Student: The target is a DUF3846 domain-containing protein from Ruminococcus sp., possibly just one domain of it, and the binder is a 65-residue minibinder.

Target: MNSEQFALLRIPSYGRMQMIPLTEKDVSERMLAGLLETDVTERMRVPAVPDSFPPDAVLCYFIDARGGERELPVNFIGTCFYHTGCPIYGDLILAICAQDSDLAAISGFTAEQYQTLADWLTEQFGSYLDRPENLS

Starting binder: SERRRRFLYYVLVKGAKQLKGYGYTKEEQIELLKEFVKNFVKFRGYDEKAAEEVLQEVIEEVRAQ

Folding the sequences together gives this model.
């Protein structure tokens, strides 16, 4: 039996969600910054979790903290999650946080968790996630 | 509130321009804006009637372009 596989889920500001395979469960902030092509990330809590997740699960998304300054595109899904008066810009990377804290350990999703999360997102936002990136 | 109305209007207008830049038709833009407003109300708990009024204003602007 193979060891358990882990992945991150990326929600681009335009186009289909992406699975980012991980070699191990633990995720560093440096890895996330590299994936988002930035020196500074910001973490926020997704305000809900899929029904099959434990109700105390801390589902987080990470963004380029300079996304608005860099004029990255609005992320419609992220903007729905955020309760302040600012849009979310650029791609989101979703992960599990050990707790609701900027210092909390970050881990990827198991295959089952990833599939549940992907299905949950598709049910809510499928029109945004299924659109082709290039229509011209 | 007026602040939340202005925010929603801003995001819808900016979003429509963004979708237009990606090559979406007016009809596709309107459908995506409707889905956004539905989810905006669901996740942020904003008043559905107020959100629909802002959405209709932006839809009229999209159709007028």
């Amino acid at each position: 039996m193979n060891s358990e596989q882990f992945a991150l889920l990326r929600i681009p500001s335009y186009g289909r969600m992406q699975m980012i395979p991980l070699t191990e469960k633990d995720v560093s902030e440096r890895m996330l910054a590299g994936l988002l092509e930035t020196d500074v990330t910001e973490r926020m809590r997704v305000p809900a979790v899929p029904d099959s997740f434990p109700p105390d699960a801390v589902l987080c998304y990470f963004i380029d903290a300079r996304g608005g300054e860099r004029e990255l595109p609005v992320n419609f899904i992220g903007t729905c999650f955020y309760h302040t008066g600012c849009p979310i810009y650029g791609d989101l990377i979703l992960a599990i946080c050990a707790q609701d804290s900027d210092l909390a350990a970050i881990s990827g999703f198991t295959a089952e968790q990833y599939q549940t999360l992907a299905d949950w997102l598709t049910e809510q936002f499928g029109s945004y996630l299924d659109r082709p990136e290039n229509l011209s | 509130s007026e602040r939340r109305r202005r925010f929603l209007y801003y995001v819808l207008v900016k979003g429509a321009k963004q979708l237009k830049g990606y090559g979406y038709t007016k009809e596709e833009q309107i459908e995506l804006l409707k889905e956004f407003v539905k989810n905006f109300v669901k996740f942020r708990g904003y008043d559905e009637k107020a959100a629909e009024e802002v959405l209709q204003e932006v839809i009229e602007e999209v159709r007028a372009q």

What is the site like?

Tutor: One target helix supplies Phe76, Thr79, Cys80 and Phe81, and another supplies Gln124 through Tyr128. Loops add Tyr14, Val74, Tyr82 through Pro87, and Arg131. The binder meets them with two helices and the connecting loop. All structures and binding effects here are computed predictions, not measurements. Each variant mutates the template, the best binder so far.

Student: What does F36W do? The binder's Phe36 rests against the target's Phe76, Thr79, Cys80 and Tyr128.

Tutor: It is expected to reduce affinity. Tryptophan keeps Phe76 and Tyr128 but loses Thr79 and Cys80, so the larger ring probably sits less well.

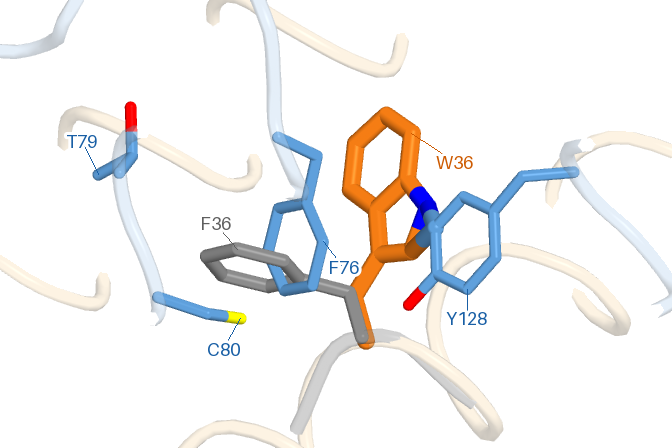
F36W near Phe76, Thr79, Cys80 and Tyr128, with the old side chain gray, the new one orange and target residues blue. The close-ups each come from a single predicted structure, whose polar contacts are dashed; the discussion ignores those that don't recur across predictions.

Student: And Q18L? Gln18 touches the target's Pro73 and Val74 and hydrogen-bonds to Val74's backbone.

Tutor: Expect a sharp drop in affinity. No reliable binding arrangement emerges. Leucine's side chain cannot make that hydrogen bond, which may anchor the first helix.

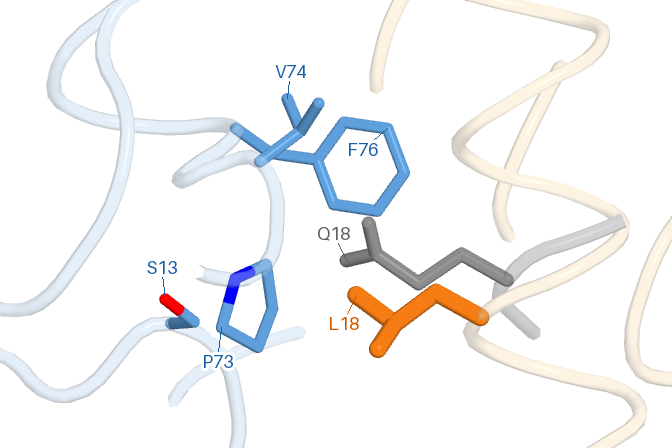
Q18L near the target's Pro73, Val74 and Phe76.

Student: What about Y10K+K14R+E35Q+N39L? Tyr10 touches the target's Pro87, and Lys14 its Val74. Glu35 hydrogen-bonds to Ser127, and Asn39 to Gln124's backbone.

Tutor: Together they are expected to reduce affinity. Arg14 gains a hydrogen bond to the target's Leu72 backbone, but Lys10 leaves Pro87, and Gln35 and Leu39 lose the hydrogen bonds. Those losses may outweigh the gain, though no mutation is isolated.

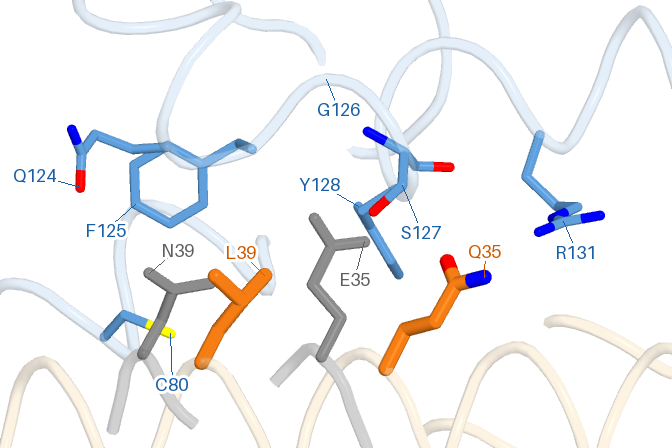
E35Q+N39L near the target's Gln124, Phe125 and Ser127.

Student: L33G? Leu33 only grazes the target's Tyr128.

Tutor: Affinity is expected to fall. Contacts hardly change and don't explain it. Glycine may destabilize the binder's second helix.

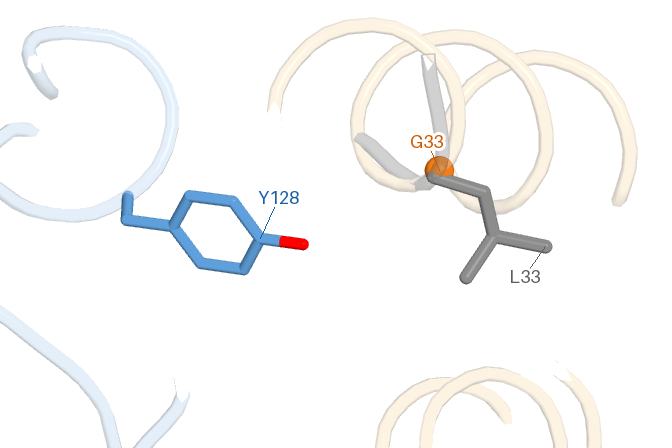
L33G near the target's Tyr128.

Student: How about N39F alone? Besides its hydrogen bond to Gln124, Asn39 leans on the target's Phe125.

Tutor: This is expected to reduce affinity. The ring touches Cys80, Gln124 and Phe125, but the hydrogen bond disappears. Extra packing apparently cannot replace it.

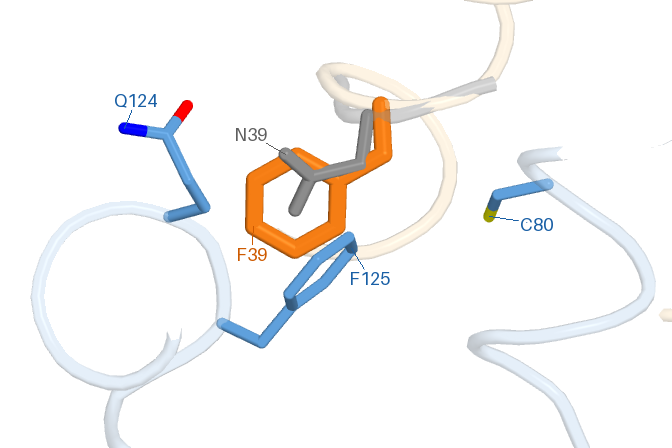
N39F near the target's Cys80, Gln124 and Phe125.

Student: What of L19K+E35D+N39I+F40Y? Leu19 touches the target's Phe76, Glu35 and Asn39 bond to Ser127 and Gln124, and Phe40 brushes Cys80.

Tutor: The set is expected to reduce affinity greatly, and no dependable complex is predicted. Shortening Glu35 and removing Asn39's amide could disrupt neighboring hydrogen bonds, but the causes cannot be separated.

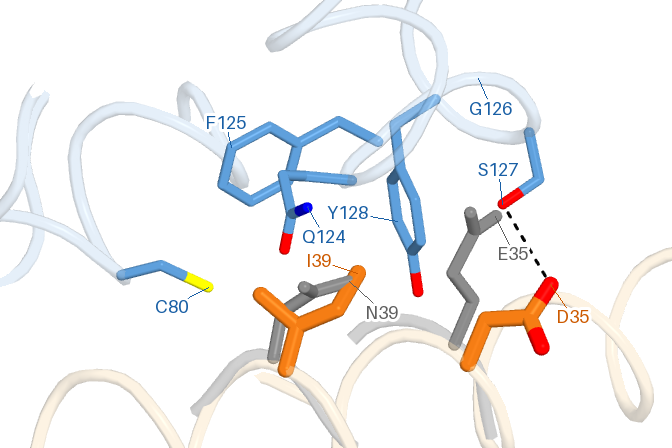
E35D+N39I near the target's Gln124, Phe125 and Ser127.

Student: And L19Q, at the leucine touching the target's Phe76?

Tutor: Expected affinity is about unchanged. Gln19 only skims Tyr128, while the binder's Val11 picks up Phe76, perhaps compensating. The template keeps leucine.

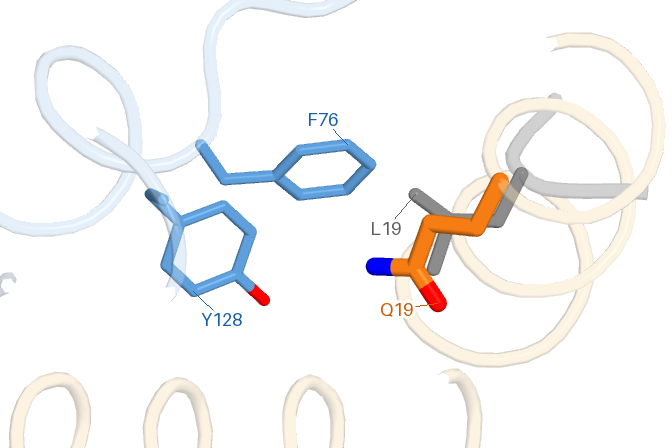
L19Q near the target's Phe76 and Tyr128.

Student: Y22M? Tyr22 lies against the target's Tyr14.

Tutor: It is expected to lower affinity. Methionine still touches Tyr14, so contacts alone don't explain it. A flat ring may match that aromatic partner better than a flexible chain.

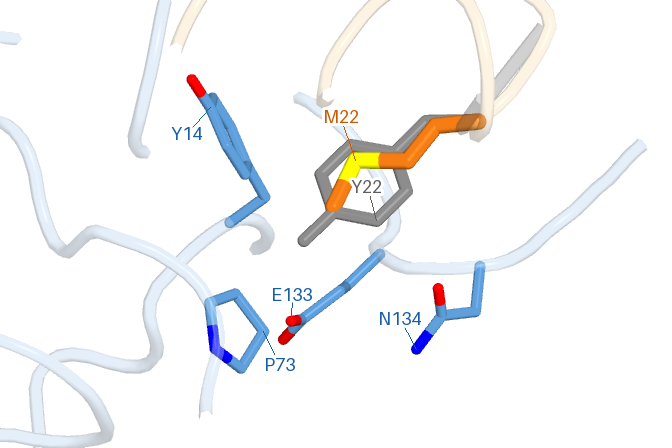
Y22M near the target's Tyr14 and Pro73.

Student: What does F43H do? Phe43 nestles among the target's Pro47, Cys80, Phe81, Gln124 and Phe125.

Tutor: Reduced affinity is expected. Histidine retains only Phe81, and is probably too small and polar for this largely hydrophobic pocket.

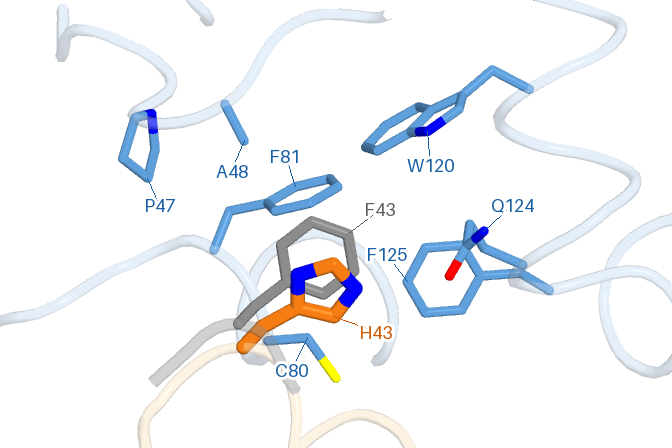
F43H near the target's Pro47, Cys80, Phe81 and Phe125.

Student: Consider Y24F+L32Q+E35Q+N39H. Tyr24 touches the target's Tyr14 and Arg131, and Leu32 its Ser127 and Tyr128. Glu35 and Asn39 bond to Ser127 and Gln124.

Tutor: They are expected to reduce affinity severely, with no trustworthy placement of the binder. Much of the surface facing Gln124 through Tyr128 changes at once, a plausible but unisolated cause.

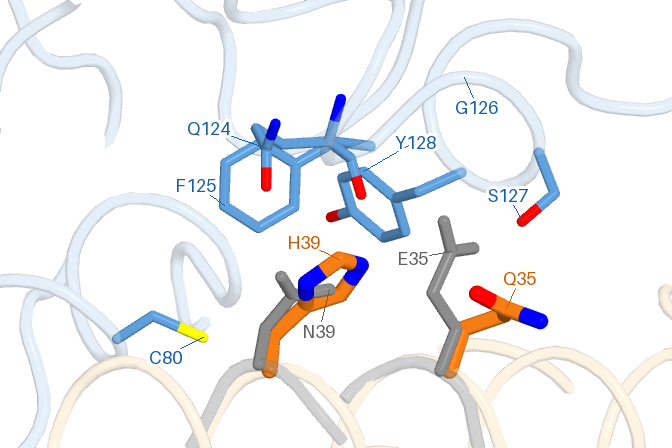
E35Q+N39H near the target's Gln124, Ser127 and Tyr128.

Student: And G15N+G23F+F36Y+F40D? Gly15 grazes the target's Phe76, Gly23 has no lasting contact, Phe36 sits against Phe76, Thr79, Cys80 and Tyr128, and Phe40 brushes Cys80.

Tutor: A large loss of affinity is expected. Asn15 touches Phe76 and hydrogen-bonds to Tyr128, but Tyr36 loses Thr79 and Tyr128. Adding polarity around a hydrophobic patch may hurt, as may replacing the loop glycine.

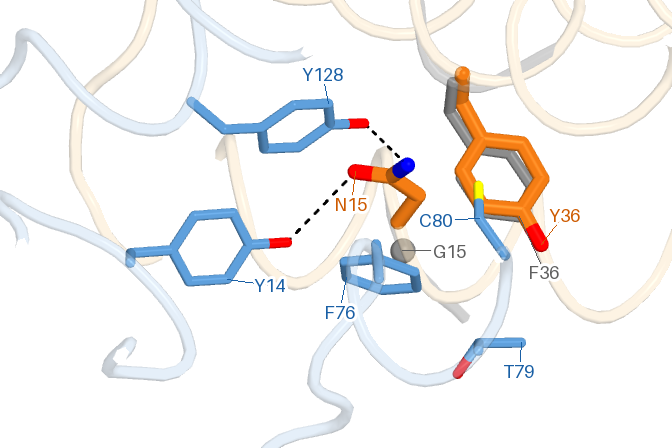
F36Y+G15N near the target's Phe76, Thr79, Cys80 and Tyr128.

Student: G15K alone, at that glycine beside the target's Phe76?

Tutor: It is expected to reduce affinity drastically. The binder finds no convincing position. The first helix probably passes too near Phe76 to accommodate a long, charged side chain.

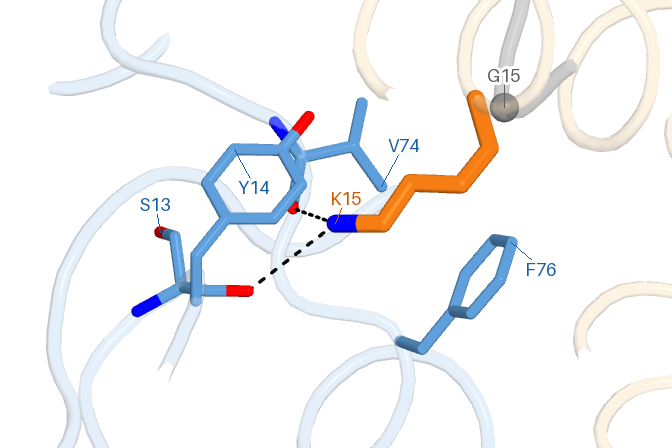
G15K near the target's Tyr14, Val74 and Phe76.

Student: E28S? Glu28 forms a salt bridge with the target's Arg131.

Tutor: Affinity is expected to decline. Short, neutral serine loses the bridge and merely brushes Glu133, suggesting that Arg131 favors an acidic partner.

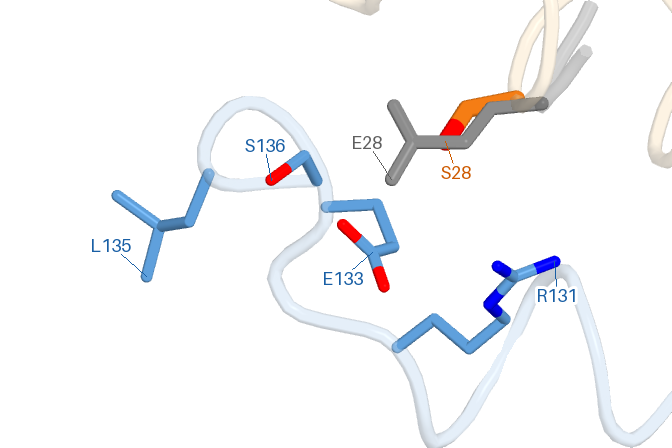
E28S near the target's Arg131 and Glu133.

Student: What about F43Q, replacing the ring between the target's Pro47, Phe81 and Phe125?

Tutor: That is expected to reduce affinity steeply. Glutamine touches Cys80 and hydrogen-bonds to Gln124 but abandons the rest of the pocket. As with histidine, polarity seems a poor substitute for hydrophobic bulk.

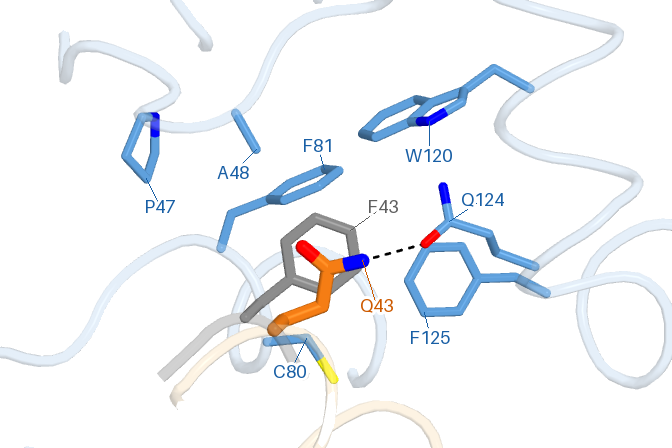
F43Q near the target's Cys80, Phe81, Gln124 and Phe125.

Student: And N39I by itself, where Asn39 bonds to the target's Gln124 and touches Phe125?

Tutor: Weaker binding is expected. Isoleucine contacts Cys80 and Phe125 without the hydrogen bond, and the binder's Glu28 loses its salt bridge. Like N39F, this suggests the amide matters.

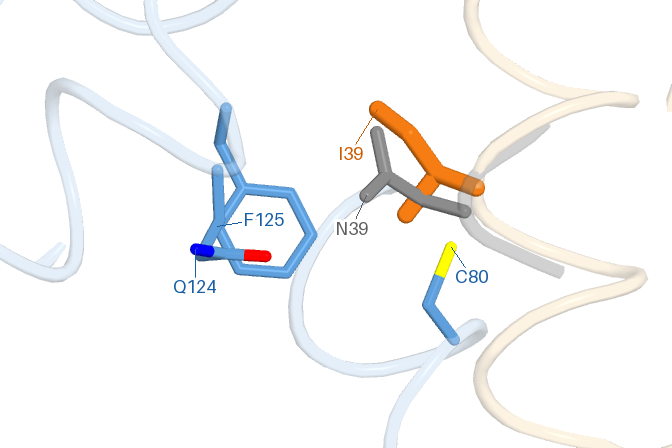
N39I near the target's Cys80, Gln124 and Phe125.

Student: Y24E? Tyr24, in the binder's loop, rests on the target's Tyr14 and Arg131.

Tutor: It is expected to enhance affinity, and becomes the template. Glutamate still touches Tyr14, now hydrogen-bonds to it, and forms a salt bridge with Arg131. A carboxylate likely suits both the hydroxyl and the positive charge.

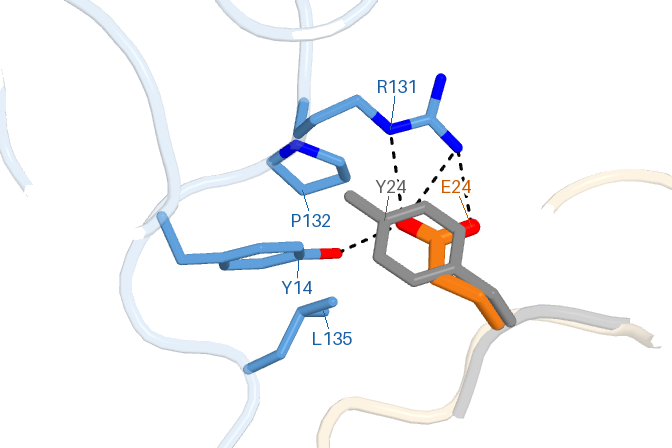
Y24E near the target's Tyr14 and Arg131.

Student: What about Q18Y+Y22I+E24Q+E35L? Gln18 bonds to the target's Val74, Tyr22 touches Tyr14, Glu24 pairs with Tyr14 and Arg131, and Glu35 bonds to Gly126 and Ser127.

Tutor: Expected affinity is greatly reduced, with no credible bound structure. Polar anchors change across the interface, possibly with cumulative costs.

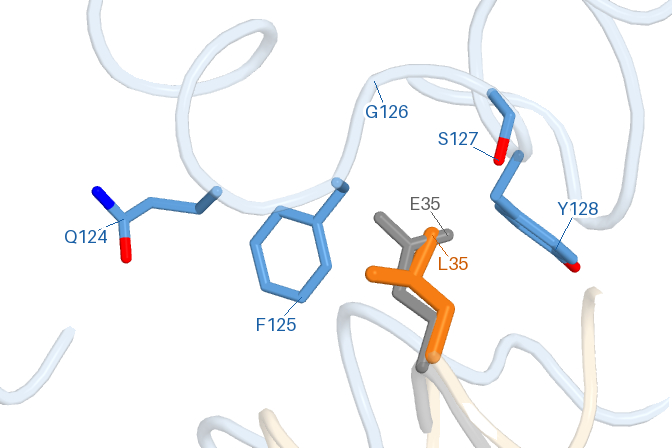
E35L near the target's Phe125, Gly126, Ser127 and Tyr128.

Student: And R4E+Y9R+K38R+F40Y? Arg4, Tyr9 and Lys38 have no persistent target contact, and Phe40 brushes the target's Cys80.

Tutor: These are expected to enhance affinity, and all join the template. Arg38 grazes Gln124, Tyr40 still brushes Cys80, and the binder's Val11 gains Phe76. Such small changes don't clearly explain the gain or credit any one mutation.

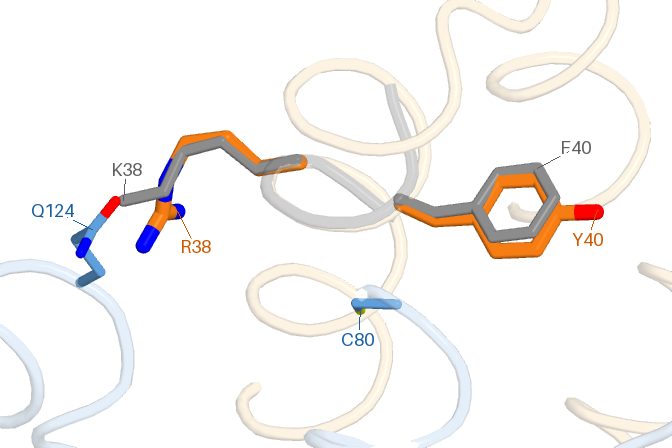
F40Y+K38R near the target's Cys80 and Gln124.

Student: How about F7S+K42Q+F43L+R44Q? Phe7 covers the target's Thr79 and Gly85 through Pro87, Lys42 bonds to Gln124, and Phe43 fills its pocket. Arg44 bonds to the backbones of Thr79, Tyr82 and Thr84.

Tutor: The combination is expected to reduce affinity. Ser7 trades packing for a hydrogen bond to Gly85's backbone, Gln42 loses its bond, and Leu43 keeps only Cys80 and Phe81. Gln44 bonds to the Cys80 and Phe81 backbones instead. The smaller side chains probably cover the site less well.

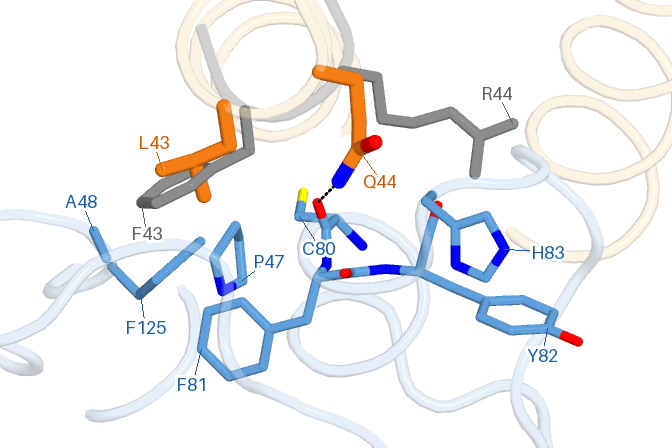
F43L+R44Q near the target's Cys80, Phe81, Tyr82 and Phe125.

Student: Which design is best overall?

Tutor: The one carrying R4E+Y9R+Y24E+K38R+F40Y. Its interface is confidently predicted, and its expected affinity is far above the start's.

Final binder: SERERRFLRYVLVKGAKQLKGYGETKEEQIELLKEFVRNYVKFRGYDEKAAEEVLQEVIEEVRAQ

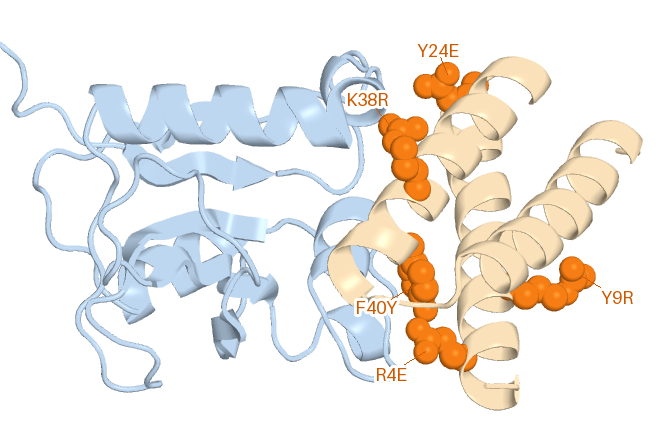
The final complex, with the target pale blue, the binder pale orange and side chains that differ from the start as orange spheres.

Student: So what does this target want from a binder?

Tutor: The predictions favor phenylalanine at binder position 43, in the pocket around the target's Phe81 and Phe125, and at 36, against Phe76 and Cys80. Tyrosine at 22 suits Tyr14. Around this packing, they favor Gln18 and Asn39 bonding to the backbones of Val74 and Gln124, and glutamates at 24 and 28 near Arg131.

The binder's Phe7, Leu32, Glu35, Lys42 and Arg44 also carry the interface, though they change only in combinations, so their individual importance is less certain. Position 19 tolerates glutamine.

The predictions disfavor a long side chain at 15, glycine at 33, a larger ring at 36, polar residues at 43, and hydrophobic replacements for the amides at 18 and 39.